# Shaping a nanobody against a LysR family regulator

The surface this nanobody covers is mostly helical, with a few loop residues and a mix of nonpolar, polar and charged side chains. It belongs to a LysR family transcriptional regulator from Pseudomonas aeruginosa.

Target sequence: MKTLGFSDDFDLYISVALTGSFSETGRVFEMPASSVMRRINNLEEKLETRLINRSTKKLVLTETGALFLKHARKISENINQARNEIKEHTSSAVGINLANK

Starting nanobody: EVQLVESGGGLVEAGGSLRLSCVASGLTEDTIAMAWFRQVPGQEREFVSHILLSVDKTYYADSVKGRFTISRDNAKNAMYLQMNELKPDDTAVYYCAAAEEGATGLTEPEMFAFWGQGTQVTVSS

Computed backbone of the complex, before any changes:
């Protein structure tokens, strides 16, 4: 299984899982709902398992979908934390204080 | 344990603006979203807006899109709701809420484990 080639779609999956909506996710990520669905399908293919049960009108996570959501959330939070810490370090290192402008 | 305290409600004329604040304590890595709901007496709590913390994305009910903006300040552990172009129909008690891991479909009040006491917003015509 290849790892790093699908991490970009974690945020899409998190949004779909937590909102329950491909269309709301598409609106927020500025892409069609069909593109969100396609990327989630590709993620499931790479993980070799179903994450979302599509057999009902309401989006329901599979057991592995709930497990993956827990991990995907932590990964996304760590990426965001790392970016924020680097941004704050760079601003301090160059002496930029945007709050005083 | 997560504790939430709202402030910033009040009386305002139609077309005016208010900014609500929610100060949070006890947030953990298990907190997945924060939201604003509102309630008119005798009705169920209505979704207004939420922010998904891990992806830092904001979502709005159709009735408030373009007029309300949710934001947060991590340094102050605070979430805000900027409400512009207020209408009499926006009159309600506004609640800050937080959801924990395991919840999905985060426009439903039942999915939120922690709630503030609410702040009254009244919009006069």
């Amino acid at each position: 299984m290849k790892t790093l080639g699908f991490s970009d779609d974690f945020d899409l999956y998190i949004s779909v899982a937590l909102t329950g909506s491909f269309s709301e996710t598409g609106r927020v990520f500025e892409m069609p709902a069909s593109s969100v669905m396609r990327r989630i399908n590709n993620l499931e293919e790479k993980l070799e398992t179903r994450l979302i049960n599509r057999s009902t009108k309401k989006l329901v996570l599979t057991e592995t979908g709930a497990l993956f959501l827990k991990h995907a959330r932590k990964i996304s939070e760590n990426i965001n934390q790392a970016r924020n810490e680097i941004k704050e370090h760079t601003s301090s290192a160059v002496g930029i204080n945007l709050a005083n402008k | 344990e997560v504790q939430l305290v709202e402030s910033g409600g009040g009386l305002v004329e139609a077309g005016g603006s208010l900014r609500l604040s929610c100060v949070a304590s006890g947030l953990t890595e298990d907190t997945i979203a924060m939201a604003w709901f509102r309630q008119v007496p005798g009705q169920e709590r209505e979704f207004v807006s939420h922010i998904l913390l891990s992806v830092d994305k904001t979502y709005y009910a159709d009735s408030v899109k373009g007029r309300f903006t949710i934001s947060r300040d991590n340094a102050k552990n605070a979430m805000y709701l900027q409400m512009n172009e207020l209408k009499p129909d926006d009159t309600a008690v506004y609640y800050c809420a937080a959801a924990e891991e395991g919840a999905t479909g985060l426009t439903e009040p039942e999915m939120f484990a922690f709630w503030g006491q609410g702040t009254q917003v009244t919009v006069s015509s």

Every structure and binding effect here comes from computation, not measurement. Numbering runs sequentially along each chain, with no antibody scheme. Mutations are always in the nanobody, and each variant is compared with the baseline, the best design so far.

## 1. What do E to H at position 29, S to G at 54 and A to P at 103 do?

Result: predicted binding is sharply reduced. In the baseline, CDR1's E29 forms a salt bridge with target K74, and CDR2's S54 rests against target R73 and E77. The variant cannot be placed reliably, so the cause is unclear.

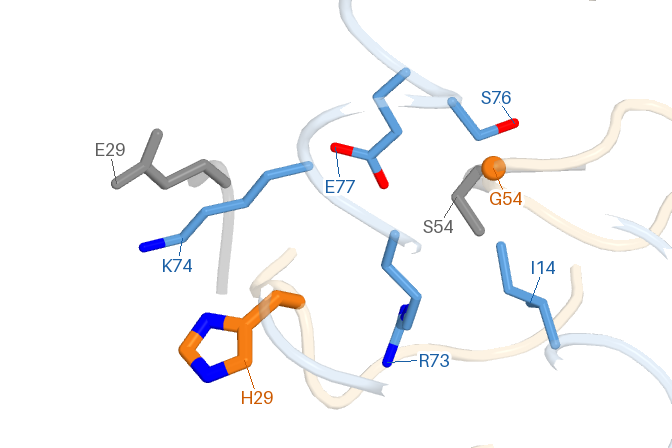
Mutations S to G at 54 and E to H at 29 near target R73, K74 and E77, with old side chains gray, new ones orange and target residues blue. These views use one predicted model apiece and draw its polar contacts as dashes; the text goes by what most predictions agree on, which may be fewer bonds.

## 2. How about H to Y at position 50 and S to A at 54?

Result: the variant outperforms in silico and becomes the baseline. In CDR2, H50 only grazes target T19, whereas the longer Y50 lies against target E24 and hydrogen bonds to it. A tyrosine hydroxyl suits a carboxylate, which may explain the gain. A54 keeps serine's contacts with target R73 and E77.

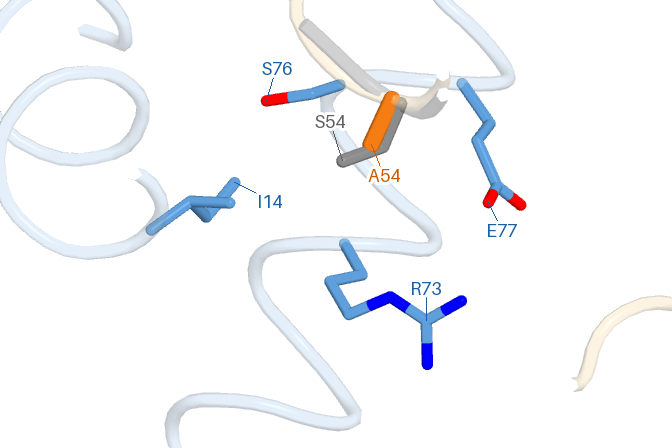
S to A at 54, with target R73, S76 and E77.

## 3. What follows from E to K at position 29, T to S at 31 and E to L at 101?

Result: the predicted effect is strongly negative. K29 keeps the backbone hydrogen bond to target R73 but loses the salt bridge to K74. S31 and L101 make little contact. Removing two acids and adding a lysine plausibly suits this basic patch poorly.

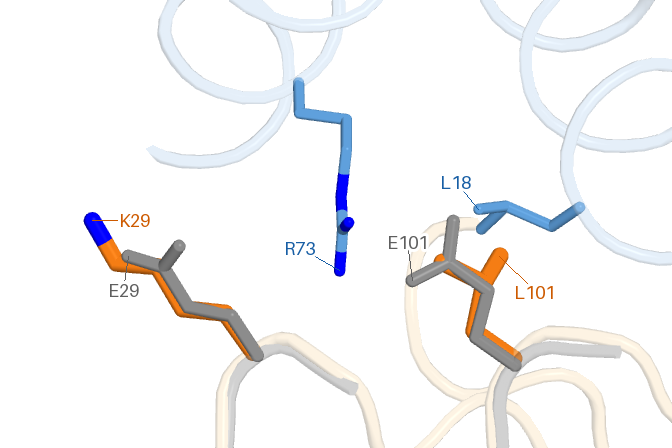
E to K at 29 and E to L at 101, overlaid beside target L18 and R73.

## 4. What about I to Y at position 32 and K to L at 57?

Result: the variant is far inferior by the score and has no dependable pose. Baseline I32 sits against target L18, and K57 against target V28 and F29. Tyrosine may be too bulky, or leucine too short to replace lysine's long stem.

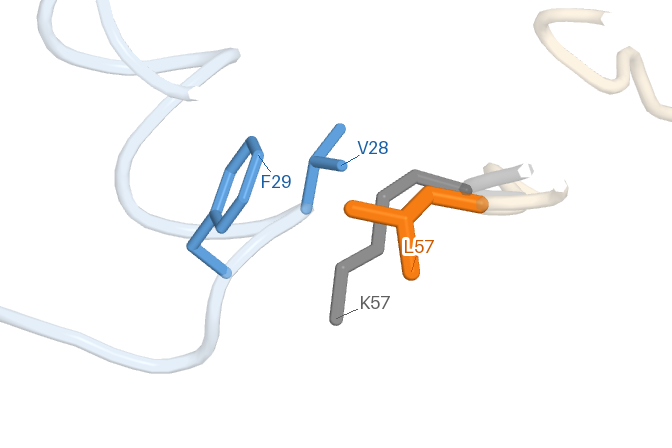
K to L at 57, overlaid on the baseline pose by target V28 and F29.

## 5. How do E to M at position 101 and G to D at 105 fare?

Result: predicted binding is improved, and both CDR3 mutations carry forward. E101 only brushes target K70 and R73, while the flexible, nonpolar M101 settles against target L18. G105 had a backbone hydrogen bond to L18; D105 instead forms a salt bridge with target R27, despite the like charge of target E24 nearby. The pose also shifts, bringing nanobody V55 onto target F29, so the credit cannot be divided.

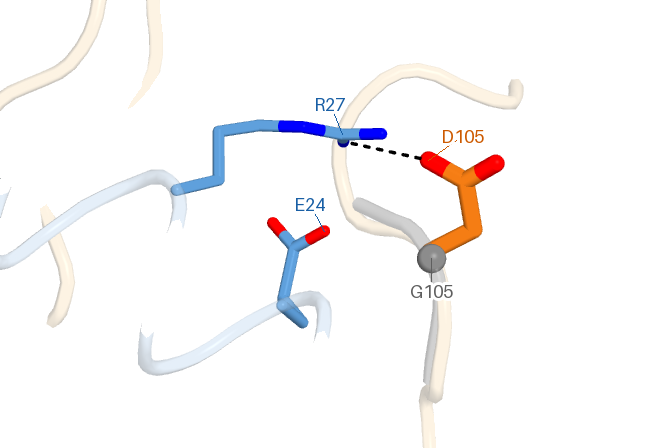
G to D at 105, overlaid beside target E24 and R27.

## 6. What happens with V to H at position 55, M to I at 101 and T to N at 104?

Result: the variant underperforms badly in silico, with no trustworthy pose. In the baseline, V55 nestles among target D11, I14 and F29, M101 meets target L18, and T104 meets target S21. A larger, polar histidine may fit V55's mostly greasy site poorly.

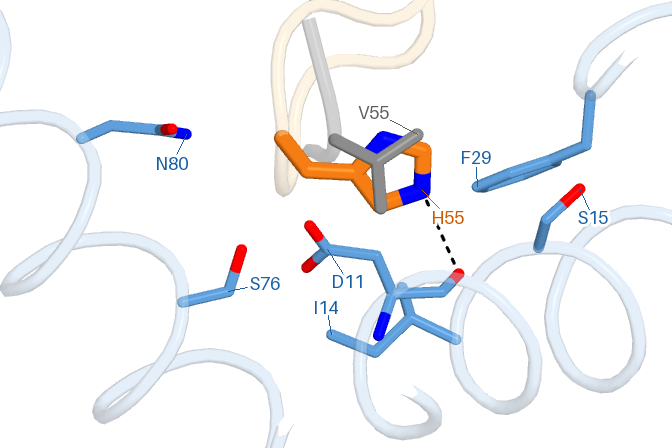
V to H at 55, with target D11, I14 and F29.

## 7. And L to T at position 52 with T to W at 107?

Result: predicted binding drops steeply. Baseline L52 leans on target S15, while T107 touches and hydrogen bonds to target R27. Tryptophan could crowd that spot, though the variant's placement is too uncertain to tell.

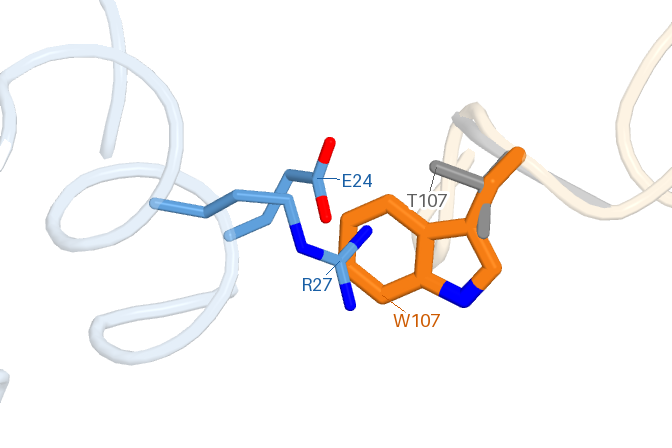
T to W at 107, overlaid on the baseline pose by target E24 and R27.

## 8. What comes of E to H at position 29 and I to V at 32?

Result: the predicted effect is large and negative. H29 retains the backbone bond to target R73 and lies against that residue. V32, one carbon shorter, still reaches target L18 but not T19. The pose moves and nanobody G102 loses its backbone bond to L18, suggesting a looser fit.

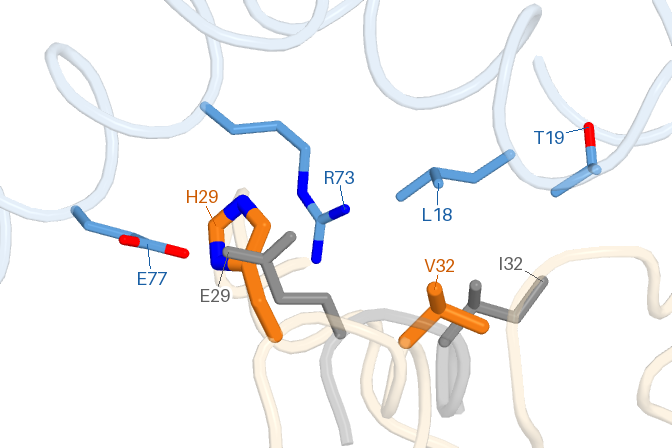
I to V at 32 and E to H at 29, with target L18, T19 and R73.

## 9. What do D to Y at position 105 and L to W at 106 bring?

Result: the variant is markedly inferior by the score. Tyrosine cannot reproduce D105's salt bridge to target R27, and tryptophan enlarges a residue already against target E24. Either could matter, but no reliable pose emerges.

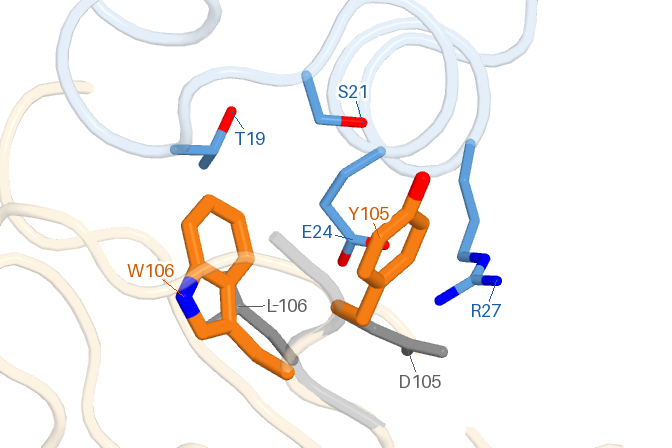
D to Y at 105 and L to W at 106, overlaid on the baseline pose by target E24 and R27.

## 10. How about Y to W at position 59 and T to S at 107?

Result: predicted binding is greatly reduced. In CDR2, W59 lies against target R27 just as tyrosine does. S107, lacking threonine's methyl group, loses both the packing and the hydrogen bond with R27, the likelier source of the damage.

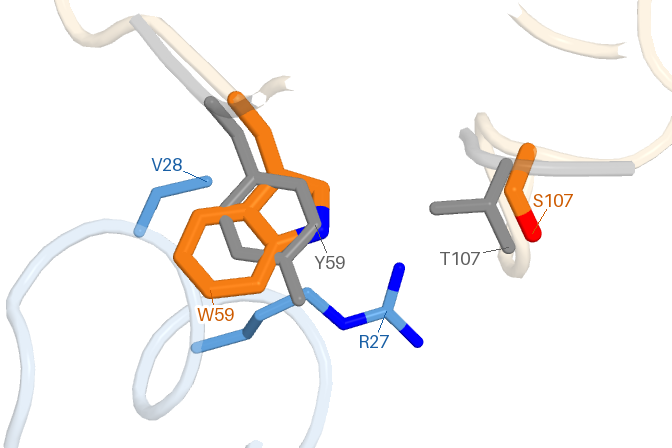
Y to W at 59 and T to S at 107, with target R27 and V28.

## 11. What follows from T to N at position 58 and L to R at 106?

Result: the variant falls far behind in silico. Position 58 hardly reaches target V28 either way. R106 gains a salt bridge to target E24 and a hydrogen bond to T19's backbone, but the bond from 106's backbone to E24 disappears, as does nanobody G102's bond to L18. The new charge pair may come at the expense of CDR3's fit.

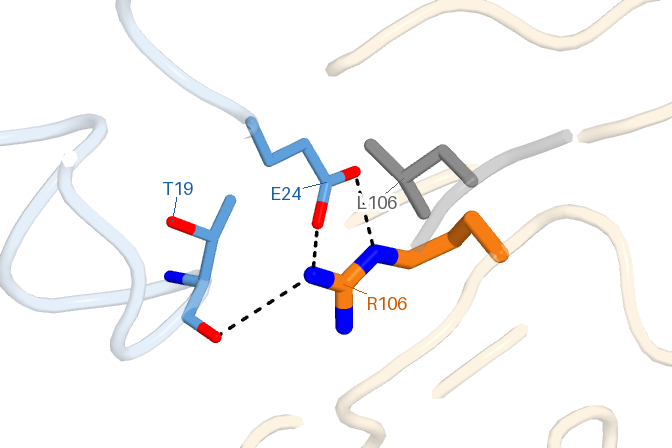
L to R at 106, with target T19 and E24.

## 12. What about Y to K at position 59, G to A at 102 and A to P at 103?

Result: the predicted effect is heavily negative, and the pose is unresolved. Lysine puts a positive charge where Y59 met target R27. The other mutations restrict CDR3 where G102 bonds to target L18's backbone, possibly distorting the loop.

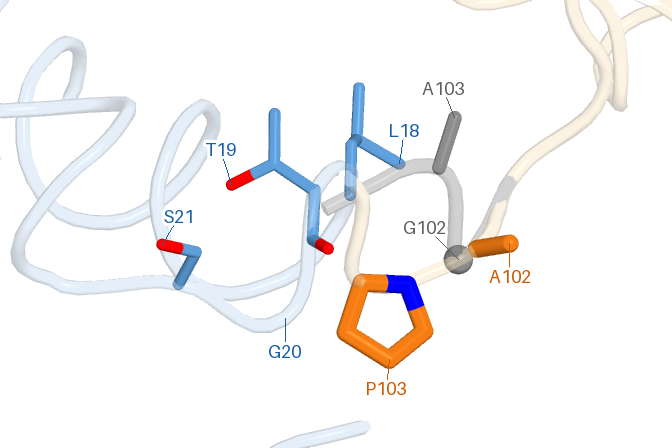
A to P at 103 and G to A at 102, overlaid on the baseline pose by target L18 and T19.

## 13. How do G to V at position 102 and T to F at 107 fare?

Result: predicted binding is much reduced. V102 loses the backbone bond to target L18, perhaps because the loop needs glycine's flexibility. F107 has no hydroxyl to offer target R27 and rests on target E24 instead.

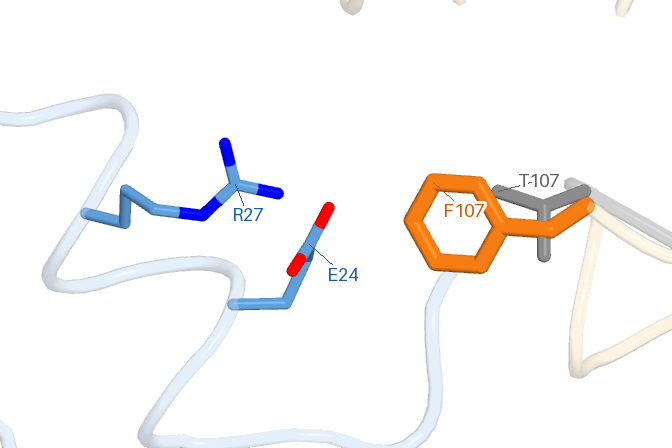
T to F at 107, overlaid beside target E24 and R27.

## 14. What happens with D to T at position 56 and Y to T at 59?

Result: by the score, the variant is far inferior. T56 adds a hydrogen bond to target N80 where aspartate had no lasting contact, and T59 still touches target R27. These contacts do not explain the drop.

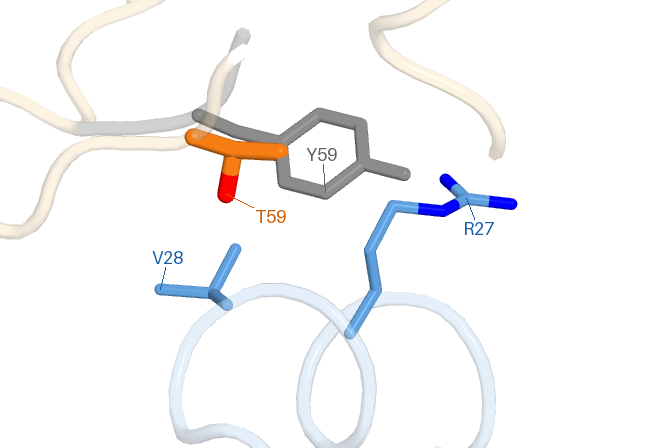
Y to T at 59, with target R27 and V28.

## 15. And Y to H at position 50 with G to T at 102?

Result: the variant underperforms by a wide margin in silico and cannot be placed with confidence. Histidine is probably too short to match Y50's contacts with target E24 and V28, while threonine adds a branched side chain where G102 meets target L18.

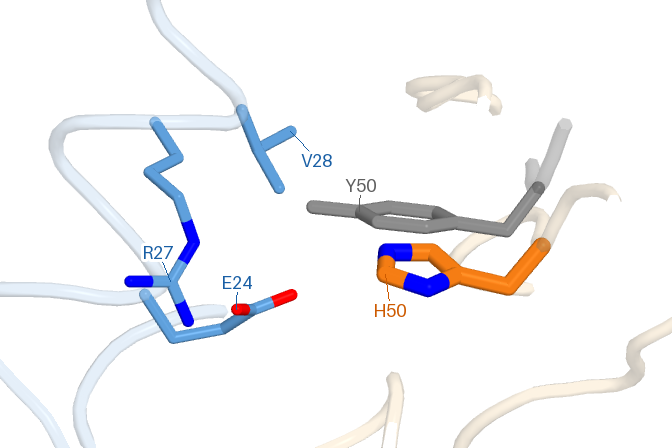
Y to H at 50, with target E24, R27 and V28.

## 16. What comes of E to D at position 29, A to S at 33 and Y to W at 59?

Result: the predicted effect is positive, making this the new baseline. D29 keeps the backbone bond to target R73, and position 33 still has no steady contact. W59 spreads across target R27, V28 and E30, where tyrosine reached only R27. Its broader ring plausibly helps, though no variant isolates it. Unlike in variant 10, it is accompanied by T107.

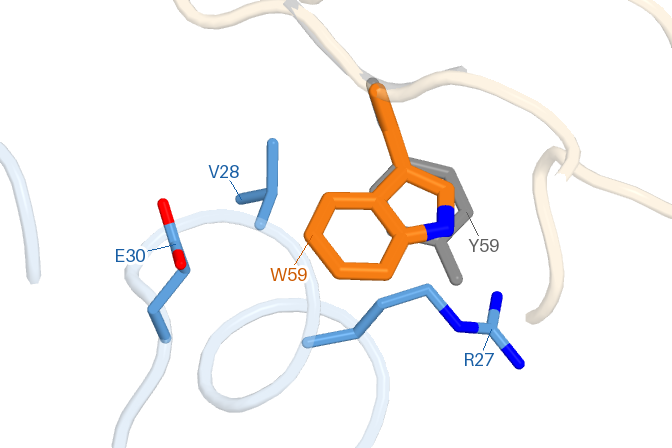
Y to W at 59, with target R27, V28 and E30.

## 17. What do Y to Q at position 50 and K to Q at 57 do?

Result: predicted binding is severely reduced, with no credible pose. Baseline Y50 and K57 both lie against target V28, and K57 also against F29. Glutamine offers less hydrocarbon at each position, which may leave this patch poorly covered.

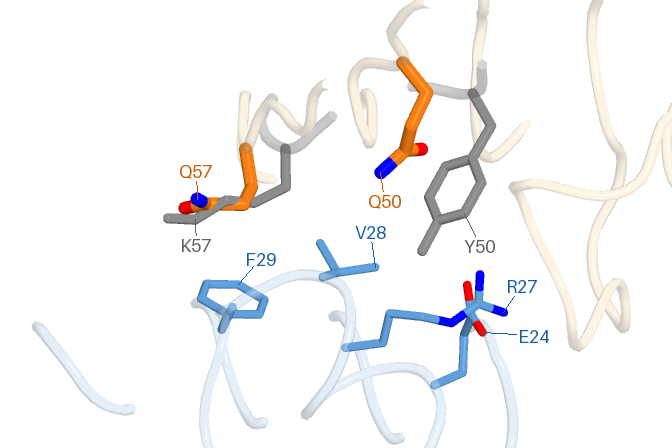
K to Q at 57 and Y to Q at 50, with target E24, V28 and F29.

## 18. How about A to S at position 54 and W to Y at 59?

Result: the variant underperforms in silico. S54 hydrogen bonds to target R73, replacing alanine's backbone bond to target S76. Y59 gives up target V28 and E30, and nanobody K57 also leaves V28. The lost packing seems to outweigh the new bond.

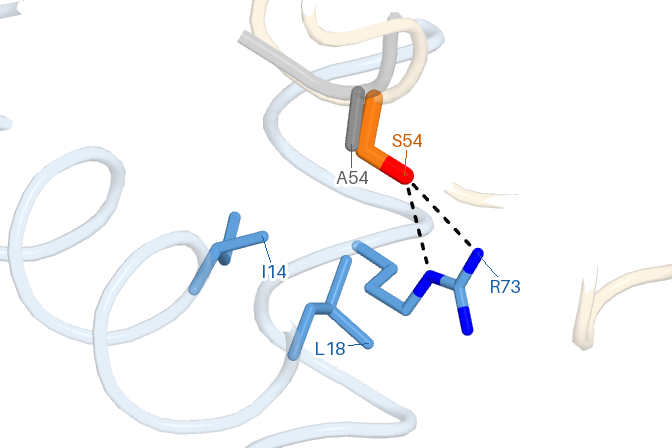
A to S at 54, with target I14, L18 and R73.

## What the target wants

Variant 16 is the best overall, with predicted binding far better than the start and a confidently modelled interface. It carries D29, S33, Y50, A54, W59, M101 and D105.

Final sequence: EVQLVESGGGLVEAGGSLRLSCVASGLTDDTISMAWFRQVPGQEREFVSYILLAVDKTWYADSVKGRFTISRDNAKNAMYLQMNELKPDDTAVYYCAAAEMGATDLTEPEMFAFWGQGTQVTVSS

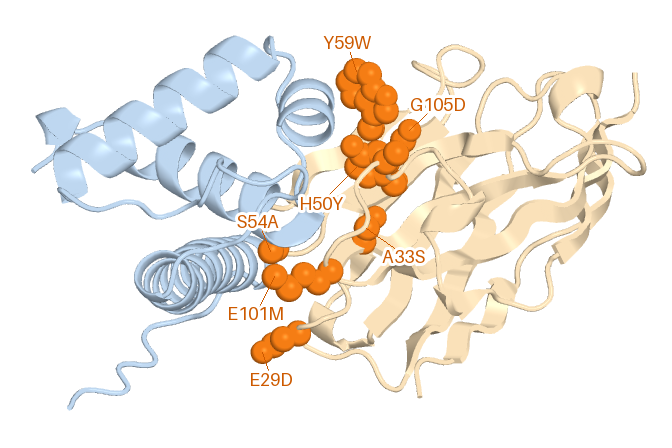
The final complex, with the target pale blue, the nanobody pale orange and side chains that differ from the start as orange spheres.

Mutations always came in groups, so preferences at single positions are inferences. The predictions favor nonpolar cover for the target's greasy residues: nanobody I32 and M101 on L18, V55 on I14 and F29, and K57's long stem on V28 and F29. They also favor aromatics in CDR2, with Y50 bonding to target E24 and W59 spanning R27, V28 and E30.

In CDR3, the favored pattern is glycine at 102 for the backbone bond to target L18, leucine at 106 against E24, and aspartate at 105 and threonine at 107 facing R27. Near target R73, it is an acidic residue at 29 and a small alanine at 54.

The predictions argue against adding a side chain at 102, putting bulky rings at 105 to 107, and trading established packing for an extra hydrogen bond or salt bridge.